Engineer: How does a nanobody grip a helical surface where charged side chains, which are costly to take out of water, lie among small and greasy ones? That is the problem at this site on the 3-keto-5-aminohexanoate cleavage protein from Actinomycetes.

The target sequence is: MAANQGESGIDDISALLVTRGVGIEACVLSVDDVRAFLRRGGWSRFARLVVEPLEQDPADAIALSTEMEALLATADVGLPELHHGIGTASWTIMRRAVAHGDSIRTGLEDTTVAEDGSVVGSNAELVSAAVSIMRSTAPR

The starting nanobody is: QVQLQESGGGLVQAGGSLRLSCAVSGITIRRNVMYWYRQAPGKQRELVAIILTDGDTYYADSAKGRFTISRDNTKNTVYLQMDNLKPEDTAVYYCNAPYGIDSYWGQGTQVTVSS

A model of the two together, with the target as the first chain:
Amino acid sequence: MAANQGESGIDDISALLVTRGVGIEACVLSVDDVRAFLRRGGWSRFARLVVEPLEQDPADAIALSTEMEALLATADVGLPELHHGIGTASWTIMRRAVAHGDSIRTGLEDTTVAEDGSVVGSNAELVSAAVSIMRSTAPR
Amino acid sequence: QVQLQESGGGLVQAGGSLRLSCAVSGITIRRNVMYWYRQAPGKQRELVAIILTDGDTYYADSAKGRFTISRDNTKNTVYLQMDNLKPEDTAVYYCNAPYGIDSYWGQGTQVTVSS
Repeated sequence: MAANQGESGIDDISALLVTRGVGIEACVLSVDDVRAFLRRGGWSRFARLVVEPLEQDPADAIALSTEMEALLATADVGLPELHHGIGTASWTIMRRAVAHGDSIRTGLEDTTVAEDGSVVGSNAELVSAAVSIMRSTAPR
Repeated sequence: QVQLQESGGGLVQAGGSLRLSCAVSGITIRRNVMYWYRQAPGKQRELVAIILTDGDTYYADSAKGRFTISRDNTKNTVYLQMDNLKPEDTAVYYCNAPYGIDSYWGQGTQVTVSS
């Protein structure tokens, strides 16, 4: 069963439901999370690695994501990466991920403000903006 | 503009040592993760070493115990001390700095280890 990201605003339930049949996502929020993840091993049981910096300042979020990715690169984890950020950092994180050829995720739990500063009232608006980023950005 | 310039490569006999330098401008290395990569002819570029913002270091298995990444924040310079060099270490060595949504690379320095 696939967990619907951002619908009804129940992210904690979505994370729990992923364990039930679609594949389990490994989520890292910090450098310490990455250290624990690498120490545990057994990475092939996960469908993907989710990198979610919680810093709301875009520069800080990028620095944190970069540090997490640097540590992940010390091992051959072999999982596809998915990135999403929080608040104003959401857009910068998504653009960076697309430029790297990674997957993205968005929803009202991540941000209620569009990249241009306007208020967003629906997940459909966020998904449309994310699709536009994917179409306008070539992977590097 | 961010610029990275590697130096210190050269020809060395197996078992010898080299110290590579990466002079950095346009960013402060104290607040940035720094990398060394290498690329041997006909092979993909591979990670060698990482120094994190808190000073923790990490190494590829091929480098552990022989290579040491370090930095001098007052000179804004990253180093790679390479000891007990083997012919398999022959490659162009690159330093790398991710910054913002971009990744910056130096032009590389050749290391050649003769048997």

Analyst: Every structure and binding outcome here is computed, not measured. Numbering runs sequentially along each chain, without an antibody scheme. The starting design, our first running best, has no reliably predicted position on the target.

Engineer: The first step is D54Y, in the binder's CDR2. What happens?

Analyst: Predicted affinity is lower. A short acid becomes a large aromatic, but neither version is placed firmly enough for contacts to explain the drop.

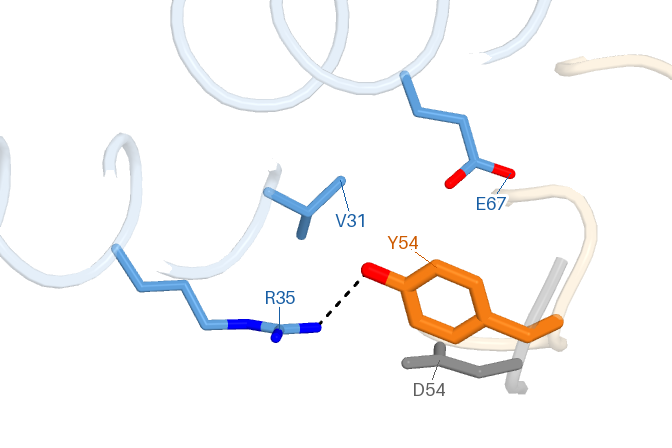
D54Y with target V31, R35 and E67; in close-ups the old side chain is gray, the new one orange and target residues blue. Only one of the repeated predictions is pictured each time, with dashes for its possible hydrogen bonds; only those that persist from model to model count as bonds in the text.

Engineer: What about P98D, in CDR3?

Analyst: It leaves predicted affinity about the same, so proline stays. Aspartate adds charge and frees the backbone, yet the binding mode remains uncertain.

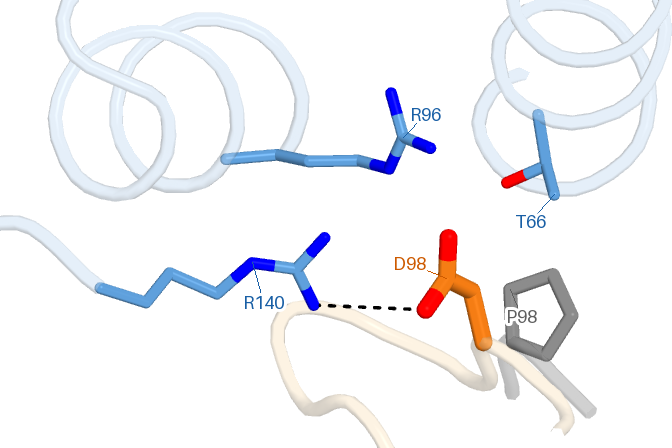
P98D with target T66, R96 and R140.

Engineer: And L52H/Y58W, both in CDR2?

Analyst: The pair gives lower predicted affinity. One side chain becomes more polar and the other larger. With no dependable complex and both changed together, neither can be singled out.

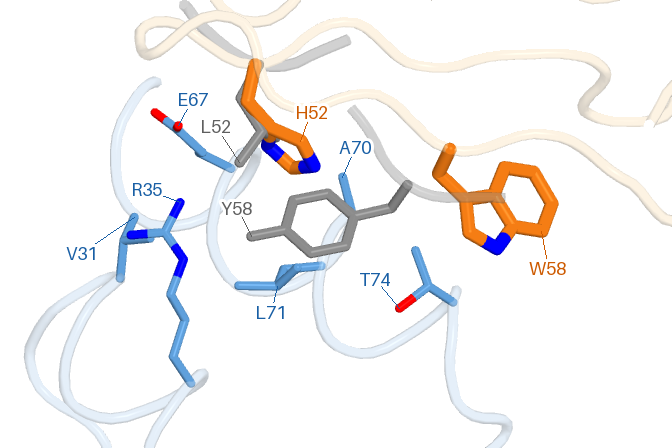
L52H/Y58W with target V31, R35, E67, A70, L71 and T74.

Engineer: How does D56G fare in the same loop?

Analyst: Predicted affinity comes out lower. Glycine removes a negative charge and loosens the backbone. Either might matter, though there are no trustworthy contacts to tell them apart.

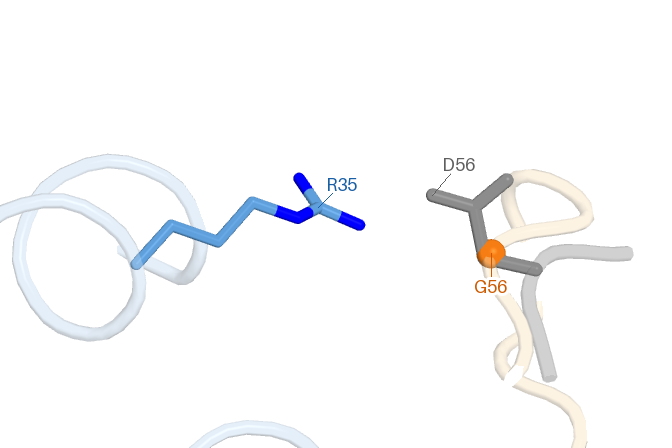
D56G with target R35.

Engineer: What does D54S do?

Analyst: It lowers predicted affinity, with the placement still unresolved. Both a small and a large neutral replacement lose to aspartate, which suggests that its charge is useful.

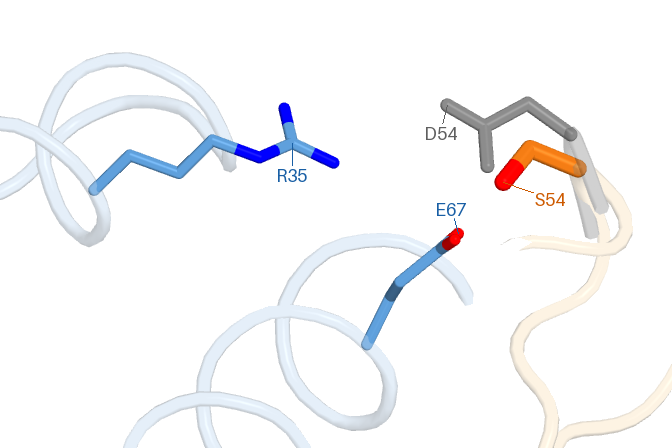
D54S with target R35 and E67.

Engineer: And next door, T53Y?

Analyst: Here too predicted affinity is lower. Tyrosine may be too bulky for this part of CDR2, but no settled structure confirms that.

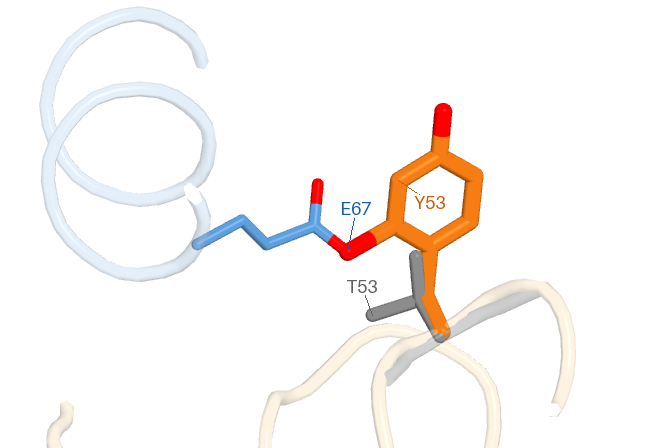
T53Y with target E67.

Engineer: What about reversing a charge with D54R?

Analyst: Predicted affinity is lower, and the starting design remains the running best. Neither docks convincingly, but the result fits a preference for an acid at binder position 54.

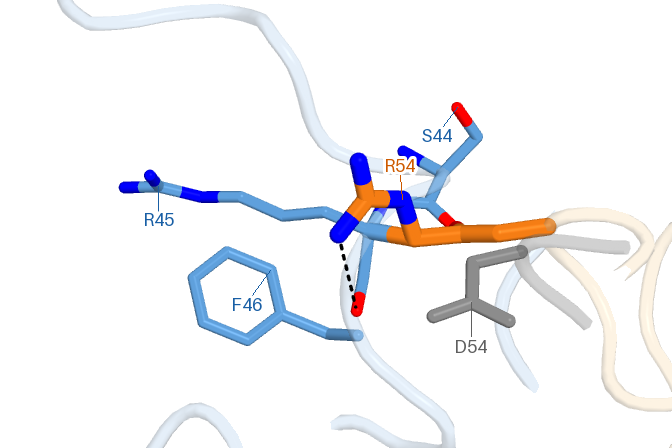
D54R with target S44, R45 and F46, the old binder laid onto the new pose.

Engineer: What comes of T53S?

Analyst: Predicted affinity is higher, and this becomes the running best. Where the threonine version has no clear placement, binder S53 hydrogen bonds to target E67 through both backbone and side chain. Serine keeps the hydroxyl and sheds a methyl group. Since tyrosine also does poorly, I infer that a small side chain lets the loop approach the carboxylate.

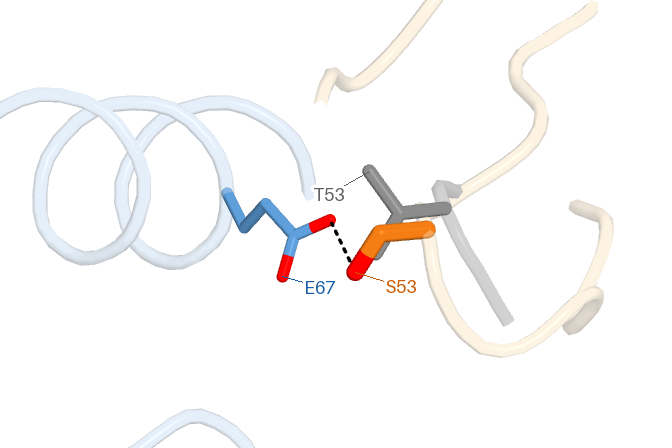
T53S with target E67.

Engineer: With S53 carried forward, how does L52I compare?

Analyst: Its predicted affinity is lower. Binder L52 only grazes target V31, R35, E67 and A70, yet with isoleucine the complex is no longer well defined. Such light contacts hardly explain that; branching closer to the backbone may disturb the loop beside binder S53.

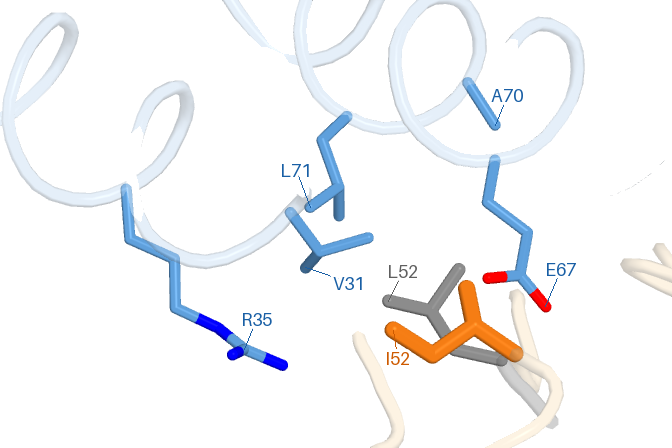
L52I with target V31, R35, E67, A70 and L71.

Engineer: And N32R/Y58I, spanning CDR1 and CDR2?

Analyst: Predicted affinity is far lower. In the running best, binder N32 brushes target E67, while binder Y58 hydrogen bonds to target R35 and rests against L71 and T74. The variant has no reliable placement. Losing the tyrosine's contacts, crowding in an arginine, or both could be responsible.

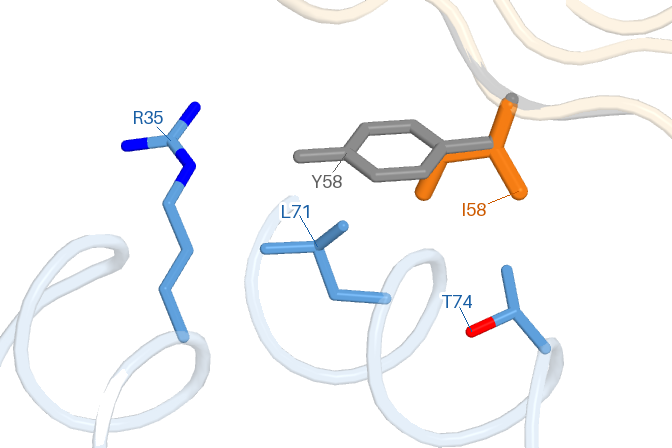
Y58I with target R35, L71 and T74, the variant laid onto the earlier design's pose.

Engineer: What about I50F/L52R in CDR2?

Analyst: This pair also has much lower predicted affinity. Binder I50 sits against target A70, with binder L52 lightly touching the same area, and the defined binding mode disappears when both grow. Crowding is plausible, as is repulsion from target R35, but the substitutions cannot be separated.

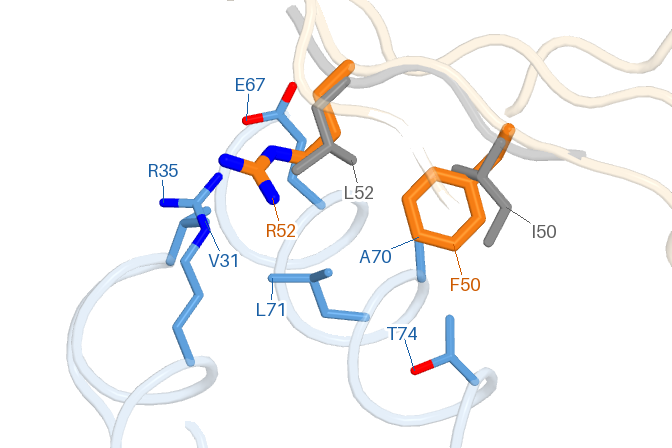
I50F/L52R with target V31, R35, E67, A70, L71 and T74, the variant laid onto the earlier design's pose.

Engineer: What does Y58R do alone?

Analyst: It gives higher predicted affinity and joins S53 in the running best. Arginine keeps the packing against target L71 and T74, but gives up the hydrogen bond to target R35 and puts a like charge near it. These contacts don't explain the gain, though they suggest that the packing needs no aromatic ring.

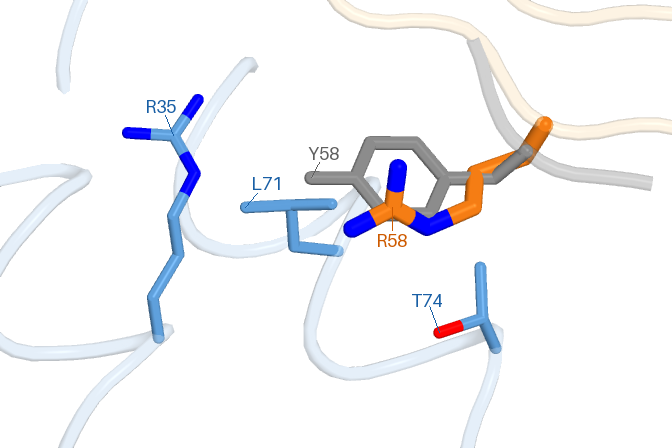
Y58R with target R35, L71 and T74.

Engineer: How about G100Y/S103E, in CDR3?

Analyst: Predicted affinity is higher, and both are carried forward. Binder G100 scarcely reaches target I62 and R96, whereas Y100 lies against target P58, A59, I62 and T92 and hydrogen bonds to T92. Binder I101 loses its packing against target R96, and binder position 103 makes no lasting contact either way. The ring covering nonpolar surface is the likelier cause, although this step alone cannot establish that.

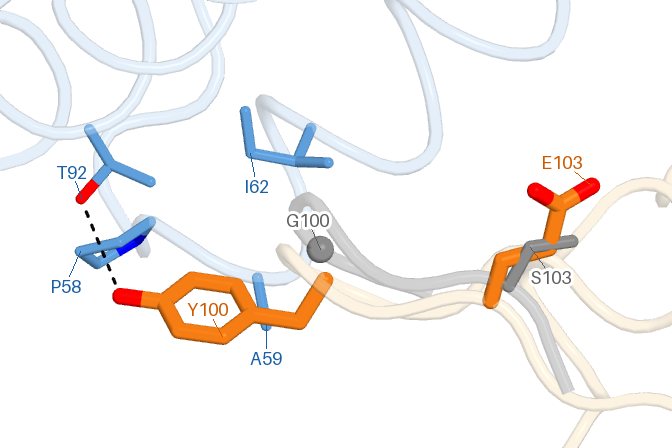
G100Y/S103E with target P58, A59, I62 and T92.

Engineer: What follows from Y100E?

Analyst: Lower predicted affinity. Glutamate only skims target I62 and R96, without the tyrosine's packing or its hydrogen bond to target T92. A carboxylate is probably a poor match for this largely nonpolar patch.

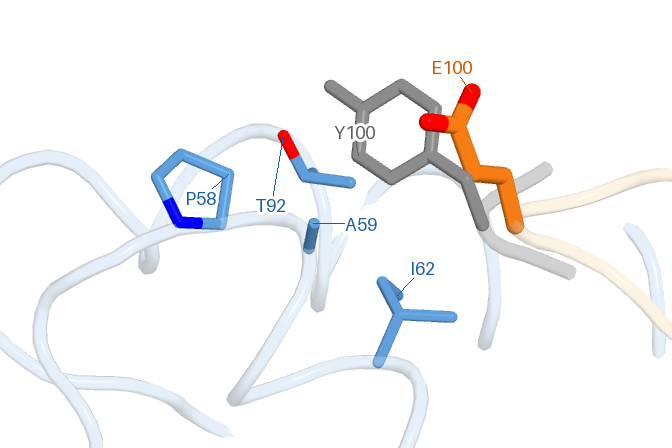
Y100E with target P58, A59, I62 and T92.

Engineer: And Y100G, leaving binder E103 in place?

Analyst: Predicted affinity is lower than for the running best. The ring's contacts give way to glancing ones with target I62 and R96. Binder I101 regains target R96, but binder V33 loses its backbone hydrogen bond to target E67. Because E103 is unchanged, this step isolates a contribution from the tyrosine, which may also help seat CDR1.

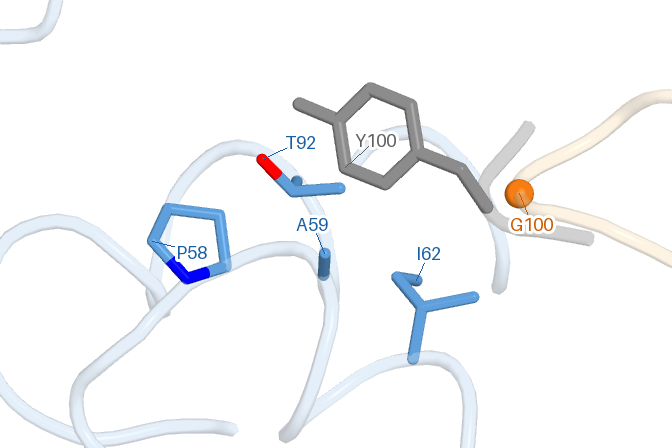
Y100G with target P58, A59, I62 and T92.

Engineer: What does Y35W do in the binder's CDR1?

Analyst: It lowers predicted affinity, so tyrosine stays. Binder Y35 leans on target A70, and tryptophan reaches target A73 too, while binder I50 picks up target L71 and T74. The added contacts don't account for the loss; the larger ring may carry a cost in fit.

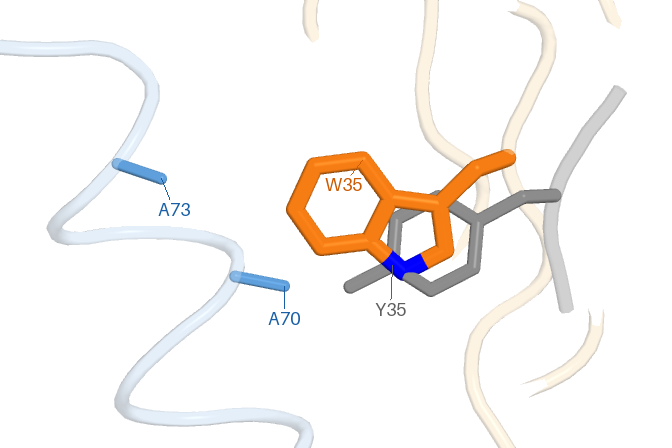
Y35W with target A70 and A73.

Engineer: And R31L/V33A, in that same loop?

Analyst: Predicted affinity is far lower. Binder R31 packs against target D60 and forms a salt bridge with it. Binder V33 nestles against target T66 and E67, with a backbone hydrogen bond to the latter. Leucine cannot pair charges, alanine fills less space, and the variant has no dependable position. Either loss, or both, could drive the drop.

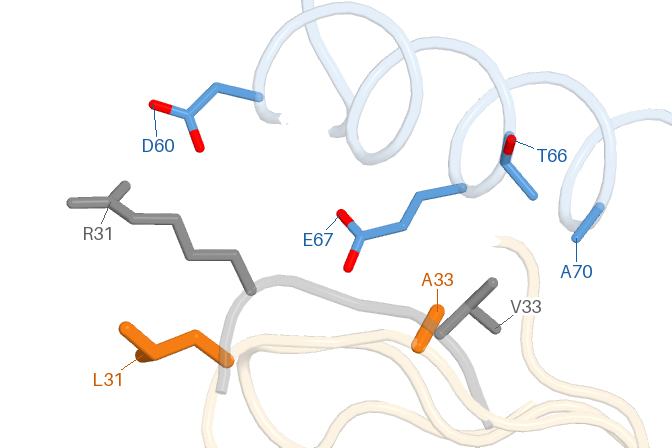
R31L/V33A with target D60, T66, E67 and A70.

Engineer: Which design is best overall?

Analyst: The one carrying T53S/Y58R/G100Y/S103E. Its predicted affinity is far higher than the starting design's, and its interface is modelled with moderate confidence.

Its sequence is: QVQLQESGGGLVQAGGSLRLSCAVSGITIRRNVMYWYRQAPGKQRELVAIILSDGDTRYADSAKGRFTISRDNTKNTVYLQMDNLKPEDTAVYYCNAPYYIDEYWGQGTQVTVSS

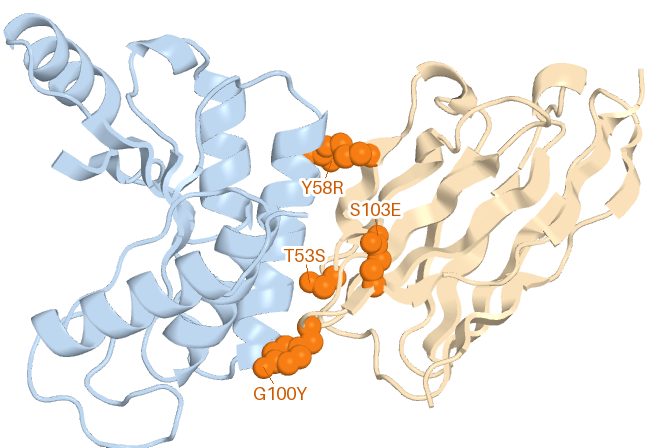
The whole final complex, target pale blue and binder pale orange, with side chains that differ from the start as orange spheres.

Engineer: So what does this target want from a binder?

Analyst: The predictions favor partners for its charged groups. Target E67 takes hydrogen bonds from a small serine at binder position 53 and from the backbone of binder V33. Target D60 pairs with binder R31. Target R35 forms salt bridges with binder D54 and D56, which may explain why replacing those acids does poorly even before a binding mode emerges.

They also favor well-fitted cover for the nonpolar patches: tyrosine at binder position 100 over target P58, A59, I62 and T92, leucine at 52 against target E67 and L71, and a long arginine at 58 along target L71 and T74. Binder Y35 and P98 meet target A70 and T66, respectively.

They disfavor bulk at binder position 53, isoleucine at 52, tryptophan at 35, glycine or glutamate at 100, and losing either CDR2 acid. The largest predicted losses come from N32R/Y58I, I50F/L52R and R31L/V33A, each judged only as a pair.